# Binder replacements against a Nostocales TUDOR domain protein

The target is the hypervirulence associated protein TUDOR domain-containing protein from Nostocales.

Target sequence: MHTPKTFPIGERVLILHPAYVAGKIGVVRAQEILSDGQPSGRWLIEIDSENIIVSLTANEFQVIIR

Starting minibinder: LKIKYEIEITLQENENGEPFLMIEMNFIDENGNPRYLRFVYFIKEDKLVPVIREPYPDFSGLSDEEKKEIFKIVIEELKKDLEEREKEKLLQ

Predicted starting complex, target first:
């Protein structure tokens, strides 16, 4: 059995894609849950410098390891 | 400016148990085109943040007047929703 890839709330990430936010640092705020209660497979990443949230798949960002 | 809209607000929690509201707004812009916007309200932080989606940044093509009215609507509907949730607690 394989567990889905998950990310702790508060984890800092480097955004890889899409281009308009690529290269920015974000913070994991929540897993995205659709209105029917099903997970979308995406994560809500907050970009403080822009005061926005982006919805990204695990392939669109990279955890920053100190 | 009057904007025809429908709004849905749902309560969620992240894995740390932090509550937030997902706010989904469908509306008709001044050109007659249907539009869709999302916001997240982090309840404990009292912080409202727009959700931006690929490939179409959601505020592109809206006038300054539309943006102001949309933000006003979202805040008003958010306040009503929070008041309703608080009243439900008191009645239980």
């Amino acid at each position: 059995m394989h567990t889905p890839k998950t990310f702790p709330i508060g984890e800092r990430v480097l955004i890889l894609h899409p281009a308009y936010v690529a290269g920015k640092i974000g913070v994991v705020r929540a897993q995205e849950i659709l209105s029917d209660g099903q997970p979308s497979g995406r994560w809500l990443i907050e970009i403080d410098s822009e005061n926005i949230i982006v919805s990204l798949t695990a392939n669109e960002f990279q955890v920053i390891i100190r | 400016l009057k904007i025809k809209y429908e709004i849905e607000i749902t309560l969620q929690e992240n894995e740390n148990g932090e509550p937030f509201l997902m706010i989904e707004m469908n509306f008709i812009d001044e050109n007659g085109n249907p539009r869709y916007l999302r916001f997240v309200y982090f309840i404990k932080e009292d912080k409202l943040v727009p959700v931006i989606r690929e490939p179409y940044p959601d505020f592109s093509g809206l006038s300054d007047e539309e943006k102001k009215e949309i933000f006003k609507i979202v805040i008003e509907e958010l306040k009503k929703d929070l008041e309703e949730r608080e009243k439900e607690k008191l009645l239980q």

All structures and binding effects here come from computation, not measurement.

## The face over target R29 and the loop beside target I9

With F20->Y, F42->W, E45->R and R53->Q in the binder, predicted association deteriorates sharply. Originally, F20 rests on target A30, F42 covers target R29 and I53, E45 forms a salt bridge with target R29, and R53 grazes target Y20. The variant cannot be placed reliably, so crowding by larger rings and repulsion between arginines are only plausible causes. The starting design remains the running best.

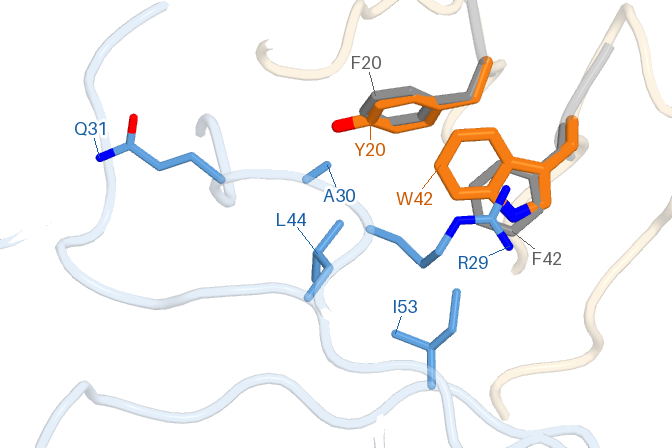
F42->W and F20->Y, overlaid on the earlier pose near target R29, A30 and I53, with old side chains gray, new ones orange and target residues blue. Each close-up shows one of several predicted models, with close polar atoms joined by dashes; the discussion ignores those that don't recur across predictions.

If E6->S, Q12->H, E15->L and V51->I are made, predicted binding stays about the same. H12 settles against target I33 and L15 against target I9 and W43, where their predecessors made only glancing contact. I51 keeps the valine's partner, target I53, and position 6 has no lasting contact. The extra packing brings no net gain, and nothing is kept.

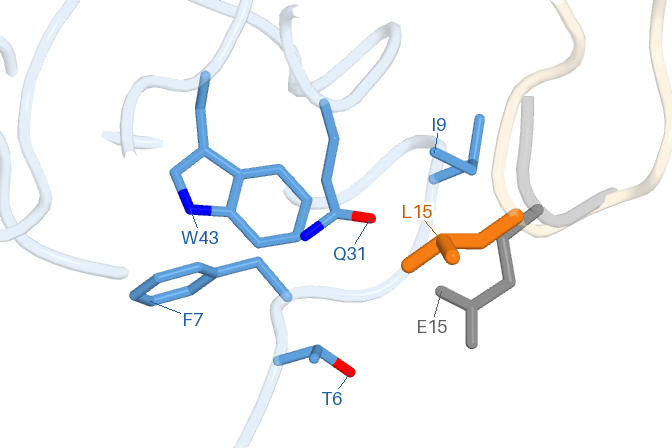
E15->L beside target F7, I9, Q31 and W43.

A design with L1->M, E15->L, V40->A and K44->D is predicted to bind about as strongly as the running best. L15 again reaches target I9 and W43, while the small A40 gives up most of the valine's contact with target I53. Positions 1 and 44 stay unengaged. Gain and loss may cancel, or both may be minor; the set is dropped.

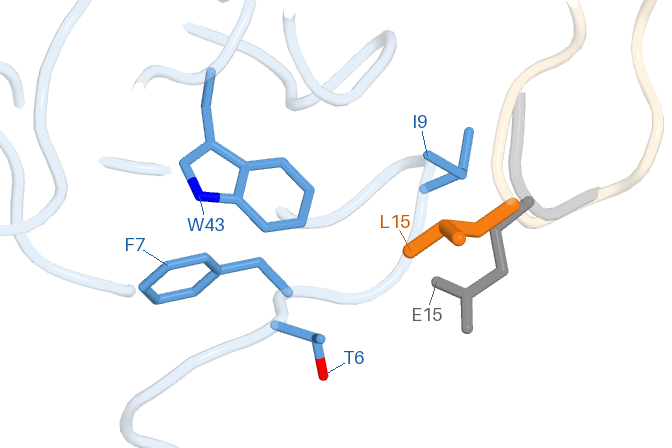
E15->L with target T6, F7, I9 and W43.

## The strand pairing at target I53 and the backbone of target R29

On trying Q12->H, E15->L, V40->A and I52->H, binding drops, per the model. The first three replacements behave as in the neutral designs, which casts suspicion on position 52. H52 keeps the backbone hydrogen bond to target I53 and adds one to target S55, but leaves target Y20, whose ring may prefer a nonpolar partner. Elsewhere, binder T10 gains target S35 and binder K47 loses its salt bridge to target D48.

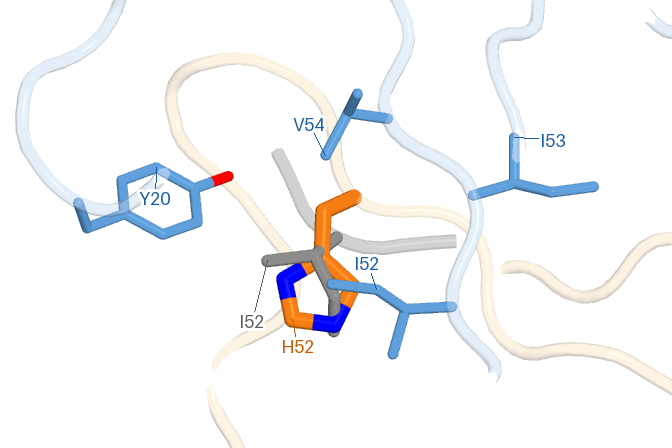
I52->H among target Y20, I52, I53 and V54.

Under E15->H, E18->D, M22->H and E45->K, computed affinity moves far downward. Beforehand, E15 and E18 only brush the area around target I9, and M22 brushes target L44. The clearest contact at stake is the E45 salt bridge, where lysine would face target R29 with a like charge. No dependable pose emerges, so that explanation is tentative.

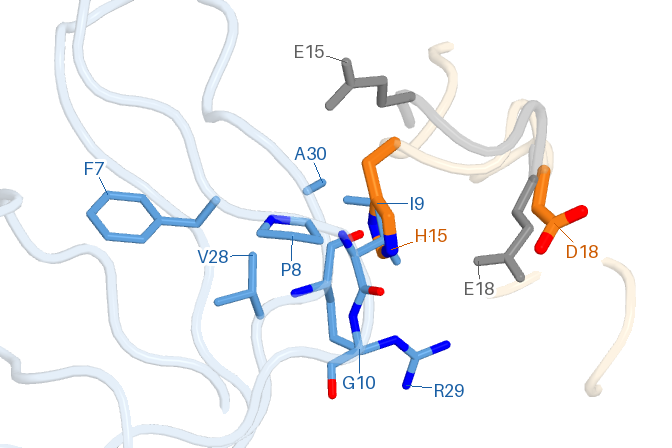
E15->H and E18->D, superimposed on the earlier pose near target F7, I9, R29 and A30.

If Q12->H, V49->L and I52->L are made, binding is expected to be compromised. L49 extends to target E46 and N51, but H12 finds no stable partner and binder K47 again loses target D48. L52 adds the backbone bond to target S55 yet lets go of target Y20, as histidine did. Actually reaching that ring may matter more than simply being hydrophobic.

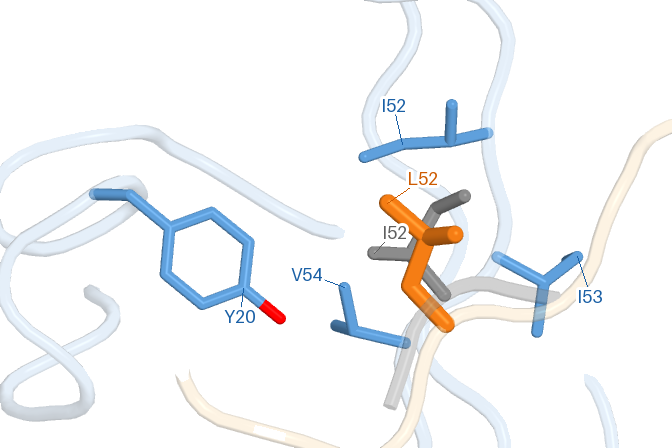
I52->L next to target Y20, I52, I53 and V54.

Evaluated alone, V49->I gives a design predicted to bind about as strongly as the running best. Isoleucine retains target I52 and I53 and also touches target E46. The site apparently has room for another carbon, but filling it this way earns nothing.

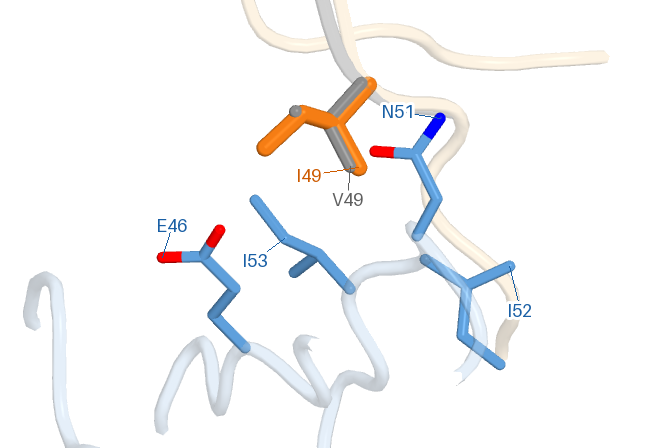
V49->I beside target E46, N51, I52 and I53.

When N14->M is tried, binding drops steeply, per the model. N14 lies against target I9 and A30 and hydrogen bonds to the backbone of target R29. With methionine, the binder has no trustworthy placement. This single replacement isolates the position: the short amide probably supplies a polar anchor that a longer, nonpolar side chain cannot.

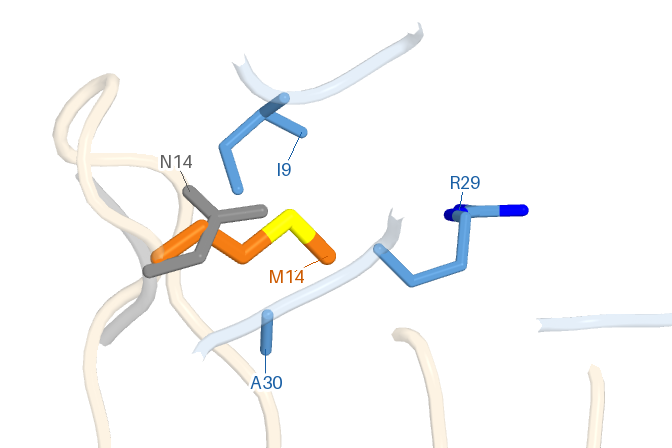
N14->M near target I9, R29 and A30.

Under Q12->V, E18->I, P50->E and R53->Q, predicted affinity falls a long way. Positions 12, 18 and 53 lose faint contacts with target I33, I9 and Y20, respectively, while E50 preserves the backbone bond to target I53. These contacts hardly explain so large a loss, though proline's rigidity may help shape the pairing strand. The starting design is still the running best.

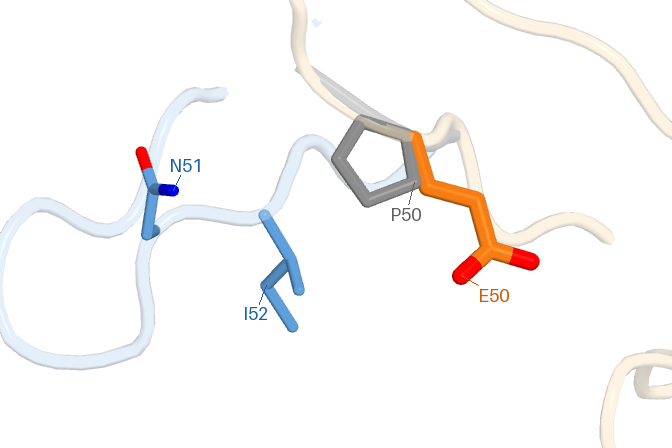
P50->E alongside target N51 and I52.

## The surface around target L44, I53 and Y20

With Q12->H, R38->M, V49->L and V51->I, modelled association improves. L49 trades target I52 for target E46 and N51 while holding target I53, and I51 now spans target L44 and I53. H12 meets target I33. M38 gives up the arginine's salt bridge to target E32, yet binder E8 and T10 gain contact with target S35, and binder E24 hydrogen bonds to its backbone.

Fuller hydrophobic coverage and the hold on that loop plausibly outweigh the lost charge pair. Only R38->M is new, but the others have not appeared as a trio, so no single replacement gets the credit. All four enter the running best.

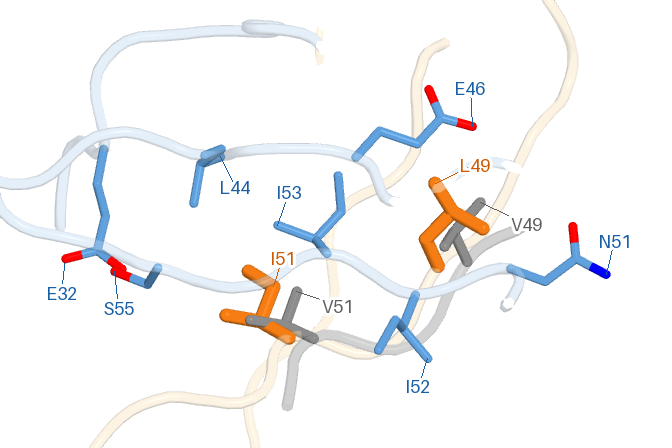
V49->L and V51->I with target L44, E46, N51 and I53.

If H12->E, E24->G, L49->Y and I51->V are made, binding is expected to suffer badly. E12 still touches target I33, and Y49 even adds hydrogen bonds to target R29 and E46. However, G24 loses the bonds to target S35, binder E8 and T10 leave that residue too, and V51 no longer reaches target L44. Binder N14 also loses its bond to target R29. The tyrosine's new bonds apparently cannot offset such widespread losses.

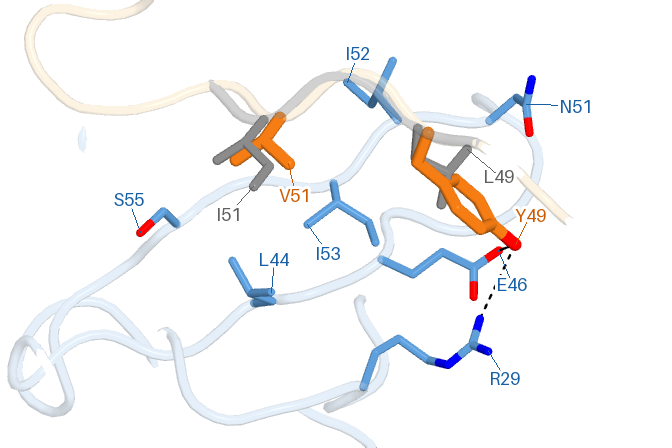
L49->Y and I51->V among target R29, L44, E46 and I53.

The design carrying E8->K, E15->L and I52->L is predicted to bind more strongly than the running best. K8 stays on target S35, and L15 adds target Q31 and W43 to the existing contact with target I9. L52 keeps both backbone bonds, picks up target I52 and V54, and this time retains target Y20.

Both leucines offer nonpolar surface to largely hydrophobic patches. Since they appeared earlier in neutral or weaker designs, any benefit probably depends on the surrounding interface. All three replacements are carried forward.

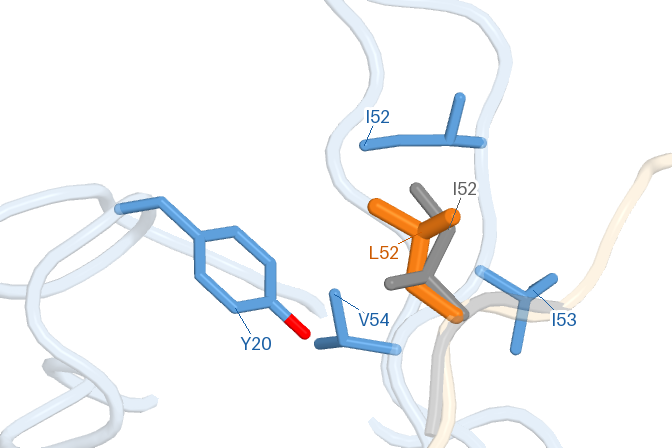
I52->L with target Y20, I52, I53 and V54.

## The charges at target R29 and E46, and the interface margins

On trying H12->L, F20->S, E45->R and K47->Q, binding plunges, per the model. L12 keeps target I33, but the small S20 loses target A30. R45 pairs with target E46 while sitting near the positive target R29, and Q47 forfeits the lysine's salt bridge to target E46. Binder M22 gains target E32 and L34, whereas binder N14 loses its hydrogen bond and L15 leaves target I9. The patch around target R29 and A30 seems broadly disturbed.

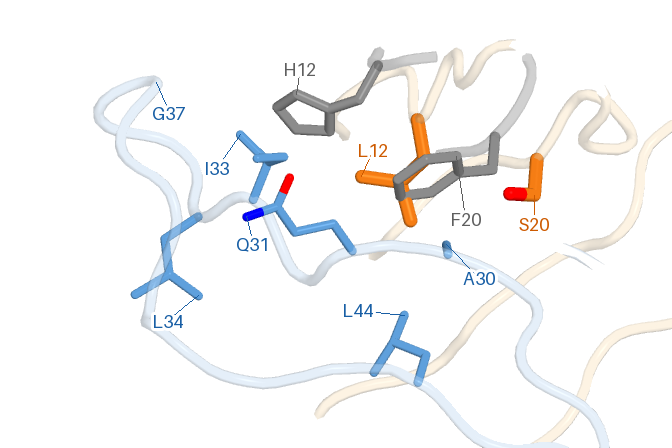
H12->L and F20->S near target A30, Q31, I33 and L34.

Under D58->G, computed affinity moves upward. Neither residue in this binder loop holds a steady contact with the target, and the only other change is that binder R53 stops leaning on target R42. The contacts do not explain the gain; greater backbone freedom or removal of a negative charge might. G58 joins the running best.

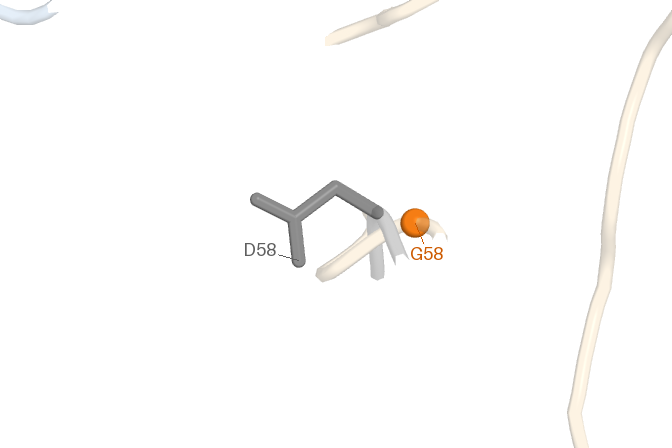
D58->G, with no target residue near enough to draw.

With E45->R, K47->M and I51->V, predicted association deteriorates. R45 again exchanges attraction to target R29 for repulsion, although it bridges to target E46. M47 removes a positive charge near target R29 but only skims target E46, and V51 loses target L44. Poorer charge matching and thinner packing could both contribute, and the set is discarded.

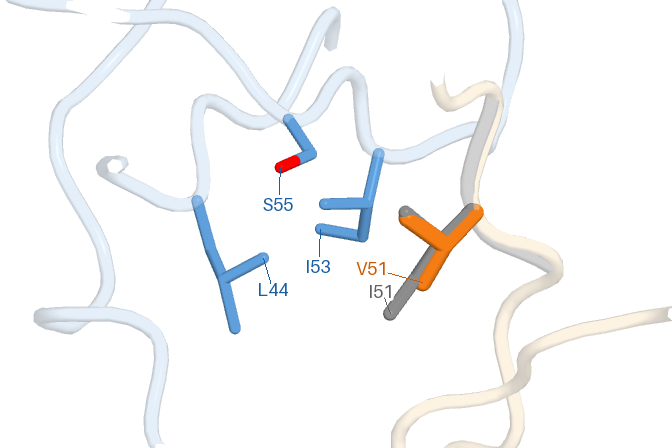
I51->V beside target L44, I53 and S55.

## The patch between target I9 and A30

If N14->L, E18->F and P50->F are made, binding is expected to be severely compromised. L14 still fits against target I9 and A30 but cannot make the side-chain hydrogen bond to the backbone of target R29. Binder L15, N16 and F18 all lose target I9, and L15 also loses target W43. F50 keeps its backbone bond to target I53, and binder I51 gains target S55. Given the methionine result, losing N14 is a likely cause, though losing the proline may contribute.

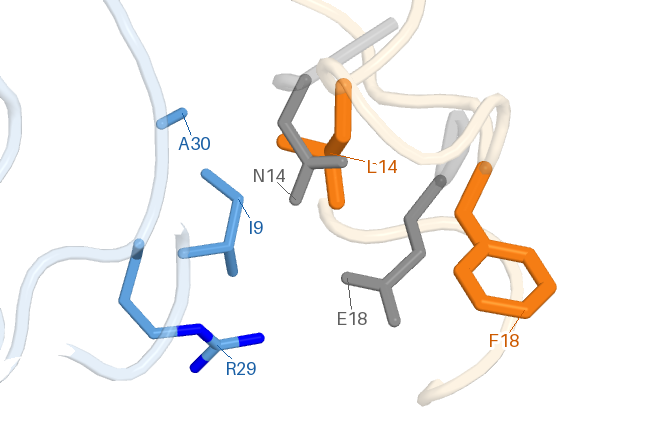
N14->L and E18->F near target I9, R29 and A30.

## The whole interface

The best design overall carries E8->K, Q12->H, E15->L, R38->M, V49->L, V51->I, I52->L and D58->G. It is predicted to bind far better than the start, with a confidently modelled interface.

Final sequence: LKIKYEIKITLHENLNGEPFLMIEMNFIDENGNPRYLMFVYFIKEDKLLPILREPYPGFSGLSDEEKKEIFKIVIEELKKDLEEREKEKLLQ

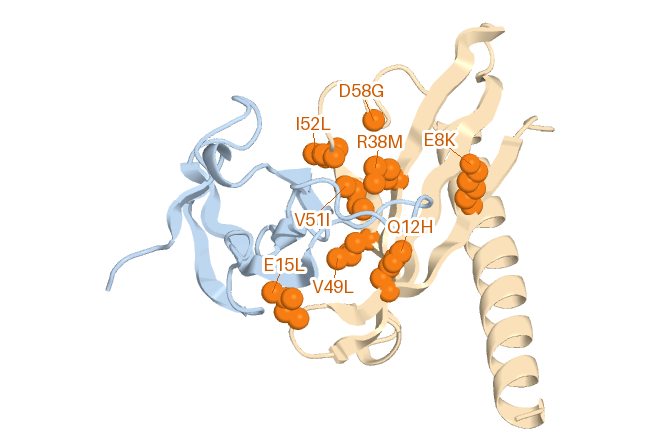
The final complex, with the target pale blue, the binder pale orange and side chains that differ from the start as orange spheres.

The predictions favor a binder strand that pairs with the backbone of target I53 and S55 through positions 50 and 52 and carries aliphatic side chains. Binder L49 lies over target E46, N51 and I53, I51 reaches target L44, and L52 meets target Y20, I52 and V54. Binder F20, V40 and F42 extend the nonpolar cover across target A30, L44 and I53.

Around that core, they favor well-placed polar groups. The best supported is binder N14, bonded to the backbone of target R29. Grouped replacements also suggest keeping an acid at 45 for target R29, a base at 47 for target E46, and E24 for target S35. At the margins, binder H12 rests on target I33 and L15 on target I9 and W43, while glycine helps at 58 without direct contact.

They argue against nonpolar replacements at 14 and, less directly, against a positive charge at 45, removing P50, shrinking F20 or E24, and losing contact with target Y20. Extra contacts alone are no guarantee of better predicted binding, least of all when they cost these anchors.